# Edits to a nanobody directed at a bacterial DUF2325 domain-containing protein

Target, the DUF2325 domain-containing protein: MNIALLGGVKSLERKYKDIMKKHSCKVKLFNKYVPDMEKRMRSVDAVVLFSDTSSHKMVNTSQMMCKRKKIKMLRIKNGSISCLEESIAQLVEELRVCESCNLSPCQKKNAGCIK

Starting nanobody (VHH): QVQLQESGGGLVQAGGSLRLSCAASGSRFVIFEMGWYRQAPGKEREFVAAIDIDGGTKYADSVKGRFTISRDNAKNTVYLQMNSLKPEDTAVYYCAVDTGSRRGFDYWGQGTQVTVSS

Modelled complex:
């Protein structure tokens, strides 16, 4: 699973990588906006945004990209290790459930798929 | 898993108004678009209105000028203000959200009944 982490606290980047490895995720770290960010985020399965430590340009650009590319985006307010670990565990479980159910995701009754 | 709860439906006289609300809960994902669909008995579900995370709106031709969609991003809640209601607006109204699914709207509410009497 390929996850991009946007923003966050630079001094915690090693801990971010360790958490992501613990959950069997490949990670790309972006502490701030770069002009070719969208190209660098090719083939990511989901995005985690640390909103309190990201610029408005980073937030707006990443949201528009995720909307356009149909990529799920998880927003976390701060760059704390405990918030990331809790959020990533839930994100990975939700993505694994969707992936392991090879029935069309829209065919679940409560997912709005009507006959 | 996202849960959607519609409210605000009911019985109203033609020419009247109703305001529907739909709150999304249980999701840590960003909700990129929220919308309303409706289904009258014996008919297919049809699009009514949608609003994206940046405030961009879309409306079915049959409701333009009468219905207004809005959202509160802090509450993950979408609203549909329905004015100048007509008997043909009678339907079950469904809330729907898009969390970045390849198939568009990926979570749906249970619906709320709107009945417009003549």
């Amino acid at each position: 699973m390929n996850i991009a982490l946007l923003g966050g606290v630079k001094s915690l980047e090693r801990k971010y990588k360790d958490i992501m490895k613990k959950h069997s995720c490949k990670v790309k770290l972006f502490n701030k906006y770069v002009p070719d960010m969208e190209k660098r985020m090719r083939s990511v399965d989901a995005v985690v945004l640390f909103s309190d430590t990201s610029s408005h340009k980073m937030v707006n650009t990443s949201q528009m990209m995720c909307k356009r590319k149909k990529i799920k985006m998880l927003r976390i307010k701060n760059g704390s290790i405990s918030c990331l670990e809790e959020s990533i565990a839930q994100l990975v479980e939700e993505l694994r459930v969707c992936e392991s159910c090879n029935l069309s995701p829209c065919q679940k009754k409560n997912a709005g798929c009507i006959k | 898993q996202v849960q959607l709860q519609e409210s605000g439906g009911g019985l109203v006289q033609a020419g009247g108004s109703l305001r529907l609300s739909c709150a999304a809960s249980g999701s840590r994902f960003v909700i990129f678009e929220m919308g309303w669909y409706r289904q009258a008995p014996g008919k297919e579900r049809e699009f009514v209105a949608a609003i994206d995370i940046d405030g961009g709106t879309k409306y079915a031709d049959s409701v333009k000028g009468r219905f207004t969609i809005s959202r509160d991003n802090a509450k993950n809640t979408v609203y549909l203000q329905m004015n100048s209601l007509k008997p043909e607006d009678t339907a079950v109204y469904y809330c729907a959200v898009d969390t970045g699914s390849r198939r568009g709207f990926d979570y749906w509410g249970q619906g709320t009944q709107v009945t417009v009497s003549s």

Residues are numbered sequentially along each chain, not by an antibody scheme. Nothing here was measured; all structures and outcomes are computed predictions.

The target site comprised a strand (Met73 to Ile76), the lysine-rich loop before it, flanking helices and a C-terminal loop. In the binder's CDR1, Val30 paired with the strand's backbone, while Phe29 and Phe32 packed nearby. Binder Asp52, Asp98 and Asp106 formed salt bridges with target Lys67, Lys70 and Lys72, respectively. Each step edited the working design, meaning the best so far, and edits were discarded unless described as carried forward.

## Step 1: phenylalanine in place of Ile53, arginine in place of Ser101

Ile53 (CDR2) grazed target Gln63, and Ser101 (CDR3) grazed target Lys70. The edits appeared highly detrimental to predicted binding. No reliable pose emerged. Arginine may have been repelled by the lysine-rich loop, but neither edit was isolated.

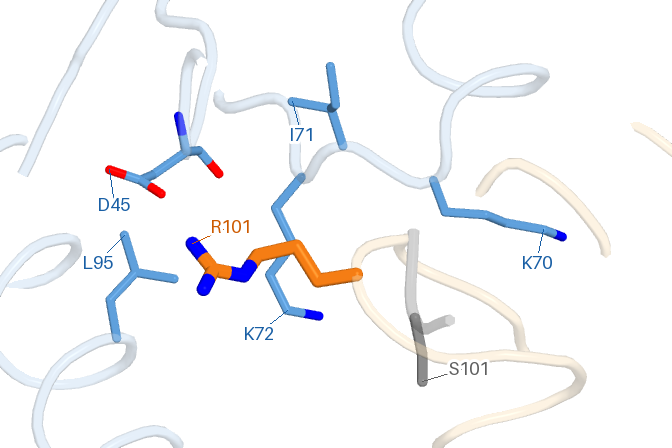
Arginine (orange, new) in place of Ser101 (gray, old), overlaid on the earlier pose near target Lys70, Ile71 and Lys72 (blue). Only one of the repeated predictions is pictured each time, with dashes for its possible hydrogen bonds; the text goes by what most predictions agree on, which may be fewer bonds.

## Step 2: lysine in place of Phe32, isoleucine in place of Gly56

Phe32 rested against target Gln63, Cys66, Lys67 and Met73; Gly56 (CDR2) had no consistent contact. Introducing the pair sharply lowered predicted affinity. The binder could not be placed confidently, plausibly because a charged side chain had replaced a ring suited to this largely nonpolar packing.

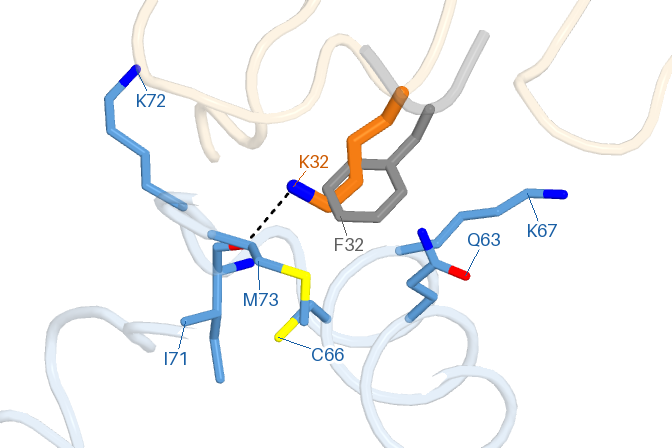
Lysine in place of Phe32, with target Gln63, Cys66, Lys67 and Met73.

## Step 3: isoleucine in place of Val30, glutamate in place of Asp54

Val30 lay against target Met73 and Arg75, while Asp54 (CDR2) brushed target Met64. Once the edits were introduced, the modelled interaction persisted essentially unaltered. Ile30 kept the backbone bond to target Met73 and reached Gln63; Glu54 packed against target Met64. The extra carbons were apparently tolerated without benefit.

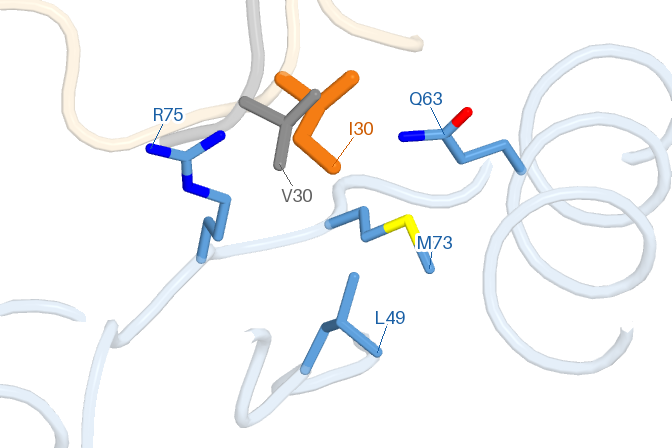
Isoleucine in place of Val30, with target Gln63, Met73 and Arg75.

## Step 4: proline in place of Thr99, asparagine in place of Asp106

Both CDR3 residues held target Lys72, Thr99 by a hydrogen bond and Asp106 by a salt bridge. In this variant, predicted recognition was poorer than in the working design. The pose shifted, with Pro99 only skimming target Lys72 and Asn106 skimming target Lys115. Losing both polar links to Lys72 probably contributed.

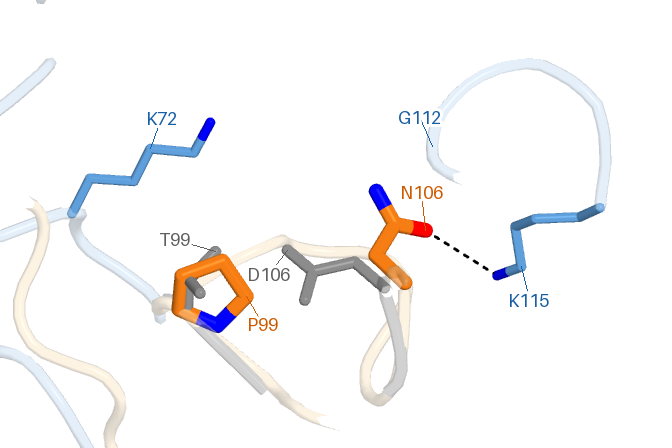
Proline in place of Thr99 and asparagine in place of Asp106, with target Lys72, Gly112 and Lys115.

## Step 5: tyrosine in place of Phe29, serine in place of Asp54

Phe29 packed against target Lys72, Leu91 and Glu94; Asp54 brushed target Met64. Once the edits were made, the computed interaction was preserved. Tyr29 added contact with target Leu74 and a hydrogen bond to Glu94, while Ser54 remained marginal. Possibly offsetting these gains, binder Arg28 lost its bond to target Ser87, and Asp52 its packing against target Lys67.

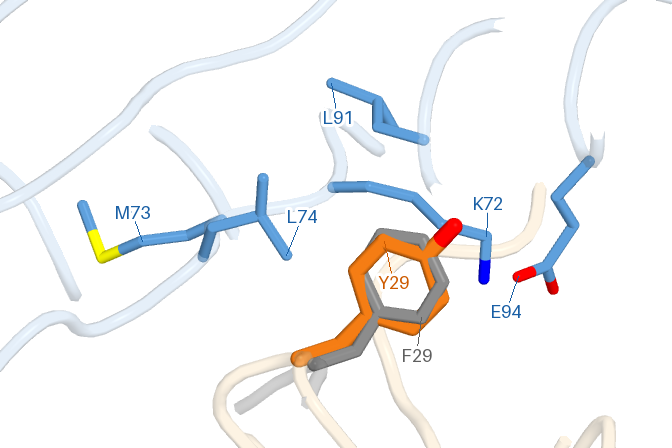
Tyrosine in place of Phe29, with target Lys72, Leu74, Leu91 and Glu94.

## Step 6: asparagine in place of Gly100

Gly100 (CDR3) lightly touched target Lys70, Ile71 and Lys72. The edit appeared beneficial to predicted binding and was carried forward. Asn100 hydrogen-bonded to the backbone of target Cys66 and Ile71 and packed against Lys70 and Ile71. Its amide likely engaged backbone groups that glycine, lacking a side chain, could not reach.

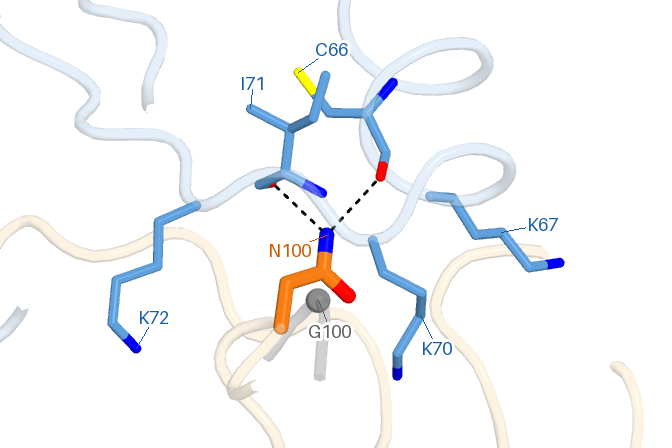
Asparagine in place of Gly100, with target Cys66, Lys70 and Ile71.

## Step 7: asparagine in place of Asp52, serine in place of Thr99

Asp52 (CDR2) formed a salt bridge with target Lys67, and Thr99 hydrogen-bonded to target Lys72. Introducing these edits lowered predicted affinity. Ser99 kept its bonds, but neutral Asn52 retained only packing, and binder Tyr107 lost a hydrogen bond to target Glu94. The missing charge pair is a plausible cause, though it was not tested alone.

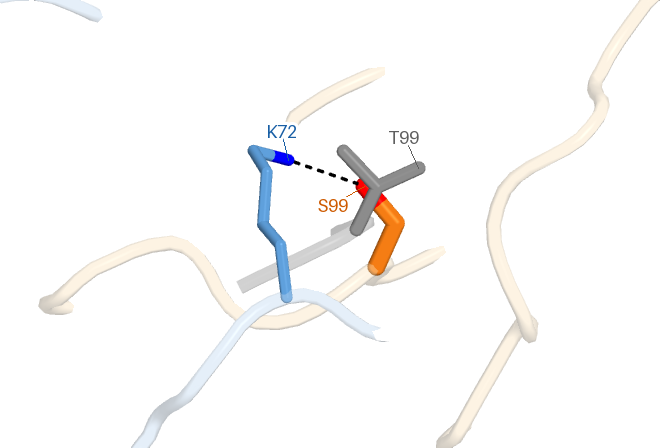
Serine in place of Thr99, with target Lys72.

## Step 8: glutamine in place of Arg28, tyrosine in place of Phe32

Arg28 (CDR1) paired with the backbone of target Arg75, formed a salt bridge with Glu86 and hydrogen-bonded to Ser87. Phe32 occupied its patch between helix and strand. Once the edits were introduced, the modelled interaction weakened. Gln28 kept the hydrogen bonds without the salt bridge, Tyr32 lost target Gln63 and Met73, and binder Asp98 lost its bridge to target Lys70. The added hydroxyl may have unseated the ring.

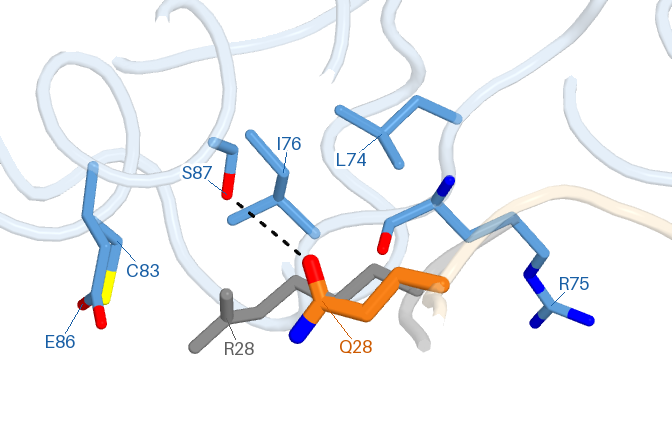
Glutamine in place of Arg28, with target Leu74, Arg75, Glu86 and Ser87.

## Step 9: asparagine in place of Arg28, methionine in place of Phe105

Arg28 engaged target Arg75, Glu86 and Ser87; Phe105 (CDR3) had no stable partner. In this variant, predicted recognition improved, and both edits were carried forward. Asn28 kept the hydrogen bonds to target Arg75 and Ser87, suggesting that the Glu86 salt bridge was dispensable. Met105 found no stable partner either, so the contacts did not explain the gain.

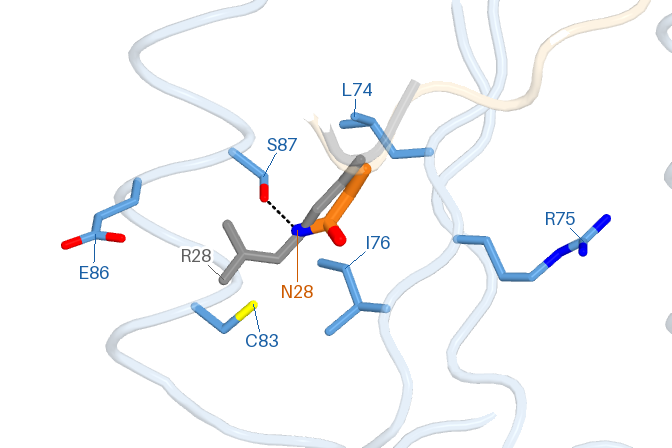
Asparagine in place of Arg28, with target Arg75, Glu86 and Ser87.

## Step 10: glutamate in place of Ser27, leucine in place of Phe32

Ser27 (CDR1) grazed target Gln90, while Phe32 contacted target Gln63, Cys66, Lys67 and Met73. Once the edits were made, the predicted interaction was severely undermined. No dependable pose remained. Leucine may be unable to replace a broad, flat ring, although the glutamate could also have contributed.

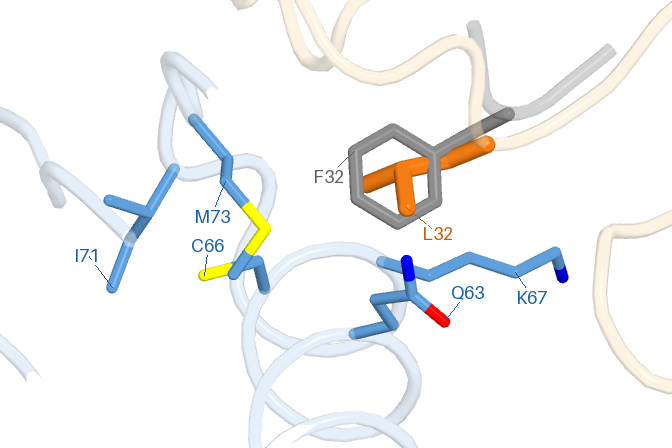
Leucine in place of Phe32, with target Gln63, Cys66, Lys67 and Met73.

## Step 11: proline in place of Arg102, tyrosine in place of Asp106

Arg102 (CDR3) hydrogen-bonded to the backbone of target Lys70. Asp106 paired with target Lys72 but lay near the like-charged Glu94. The edits appeared beneficial to predicted binding and were carried forward.

The pose shifted, setting Pro102 against target Leu95 and Cys98, while Tyr106 only brushed the target's C-terminal loop. Binder Met105 now reached target Cys98, Ser101 bonded to target Glu94, and Thr99 gained a backbone bond to target Lys72. New nonpolar packing and relief of charge repulsion may both have helped.

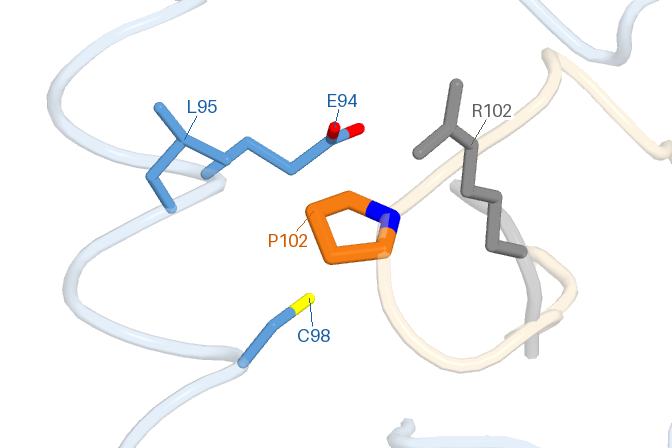
Proline in place of Arg102, with the earlier binder overlaid on the new pose near target Glu94, Leu95 and Cys98.

## Step 12: tyrosine in place of Thr99

Thr99 held target Lys72 through both backbone and side chain. Introducing tyrosine greatly lowered predicted affinity. Those hydrogen bonds disappeared, as did the bonds from binder Ser101 to target Lys72 and Glu94. The bulky ring probably disrupted a compact polar network, and packing gained elsewhere did not compensate.

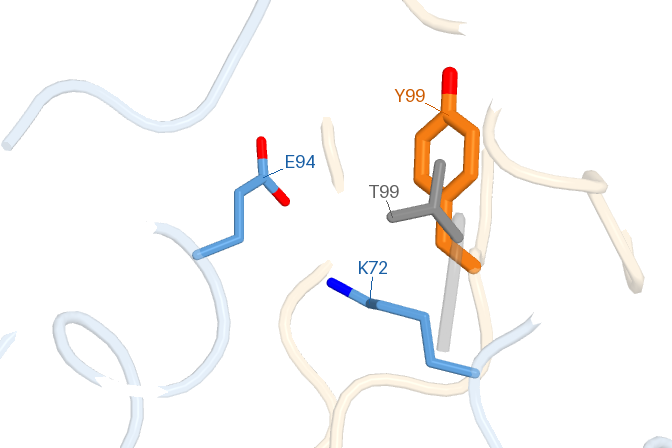
Tyrosine in place of Thr99, with target Lys72 and Glu94.

## Step 13: isoleucine in place of Asn28, glutamine in place of Thr99

Asn28 hydrogen-bonded to target Arg75 and Ser87, and Thr99 to target Lys72. Once the edits were introduced, the modelled interaction weakened greatly. Ile28 instead lay against target Leu74, Gln90 and Leu91, while Gln99 scarcely reached target Lys72. Binder Gly26 and Ser101 also lost hydrogen bonds, suggesting that packing could not replace these polar anchors.

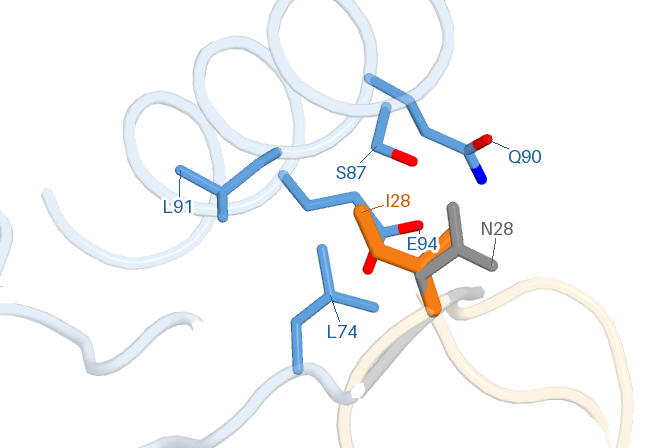
Isoleucine in place of Asn28, with the earlier binder overlaid on the new pose near target Leu74, Ser87, Gln90 and Leu91.

## Step 14: phenylalanine in place of Ser27, aspartate in place of Glu33

Ser27 grazed target Gln90; Glu33, also in CDR1, had no lasting contact. In this variant, predicted recognition was far poorer. No credible pose was found. The sparse original contacts did not explain this, although CDR1 may have changed shape.

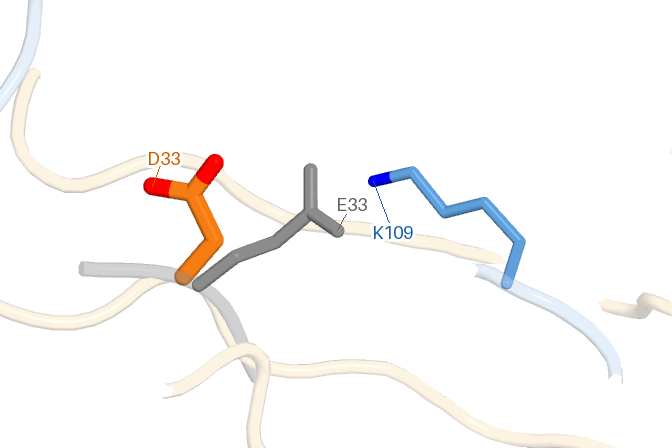
Aspartate in place of Glu33, overlaid on the earlier pose near target Lys109.

## Step 15: histidine in place of Gly26

Gly26 (CDR1) bonded to target Gln90 through its backbone. Once the edit was made, the computed interaction was preserved. His26 kept that bond, presumably because it required no particular side chain.

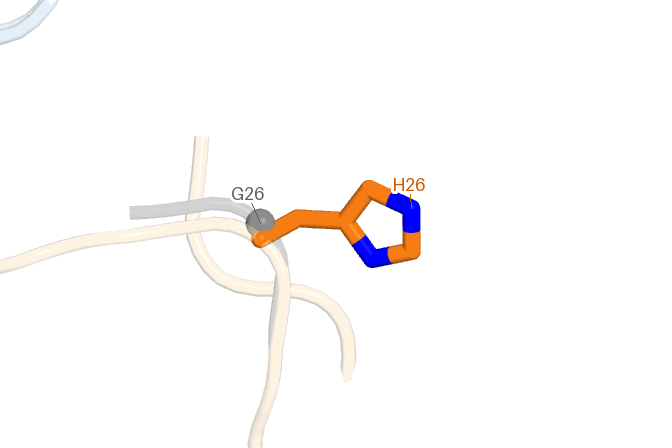
Histidine in place of Gly26, with no target residue close enough to draw.

## Step 16: serine in place of Phe32

Phe32 rested against target Cys66, Lys67 and Met73. Serine appeared highly detrimental to predicted binding. The binder had no reliable placement. This lone edit isolated the importance of position 32, where a small polar side chain probably left the patch uncovered.

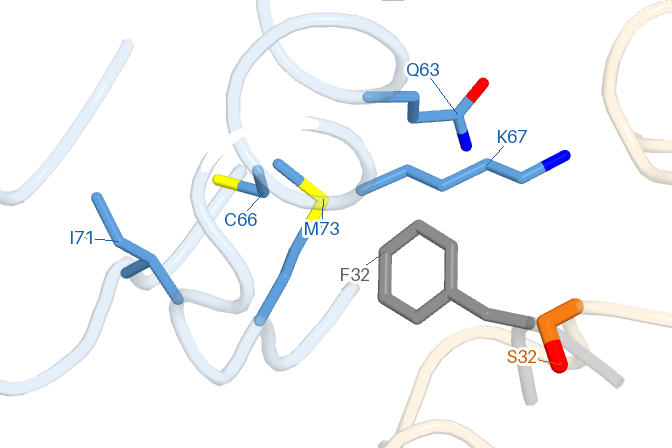
Serine in place of Phe32, with target Cys66, Lys67 and Met73.

## Step 17: histidine in place of Phe32, threonine in place of Ser101

Phe32 covered the same patch, and Ser101 bonded to target Lys72 and Glu94. Introducing the pair sharply lowered predicted affinity. No trustworthy pose resulted. Histidine's ring may be too small and polar, though threonine's added methyl could also have interfered.

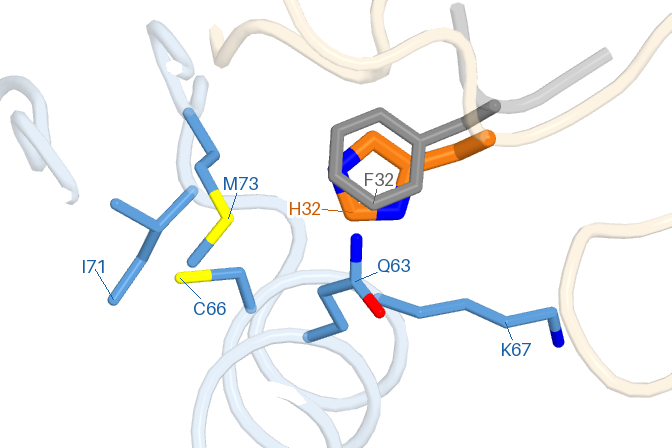
Histidine in place of Phe32, with target Cys66, Lys67 and Met73.

## The final design and what the target favored

The best design came from step 11: QVQLQESGGGLVQAGGSLRLSCAASGSNFVIFEMGWYRQAPGKEREFVAAIDIDGGTKYADSVKGRFTISRDNAKNTVYLQMNSLKPEDTAVYYCAVDTNSPRGMYYWGQGTQVTVSS

It carried asparagine in place of both Arg28 and Gly100, proline in place of Arg102, methionine in place of Phe105 and tyrosine in place of Asp106. It was predicted to bind far better than the start, with a confidently modelled interface.

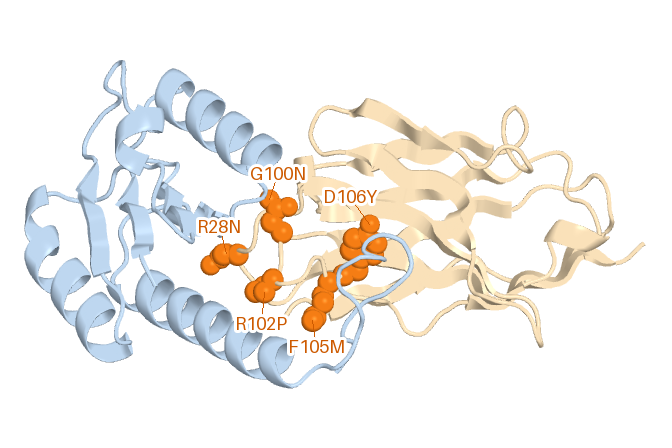
The final complex, with the target pale blue, the binder pale orange and side chains differing from the start as orange spheres.

In CDR1, the predictions favored backbone pairing with the target strand at positions 28 and 30, with a hydrogen-bonding side chain at 28, an aromatic ring at 29 and valine or isoleucine at 30. They especially favored phenylalanine at 32, since every variant replacing it fared worse. In CDR2, they favored an acidic residue at 52, facing target Lys67.

In CDR3, they favored small hydroxyl-bearing residues at 99 and 101 beside target Lys72, asparagine at 100 against the target backbone, and nonpolar residues at 102 and 105 around target Cys98. They argued against bulk at 99 and, less certainly because the edits were paired, against a hydrophobic residue at 28 or negative charge at 106 near target Glu94.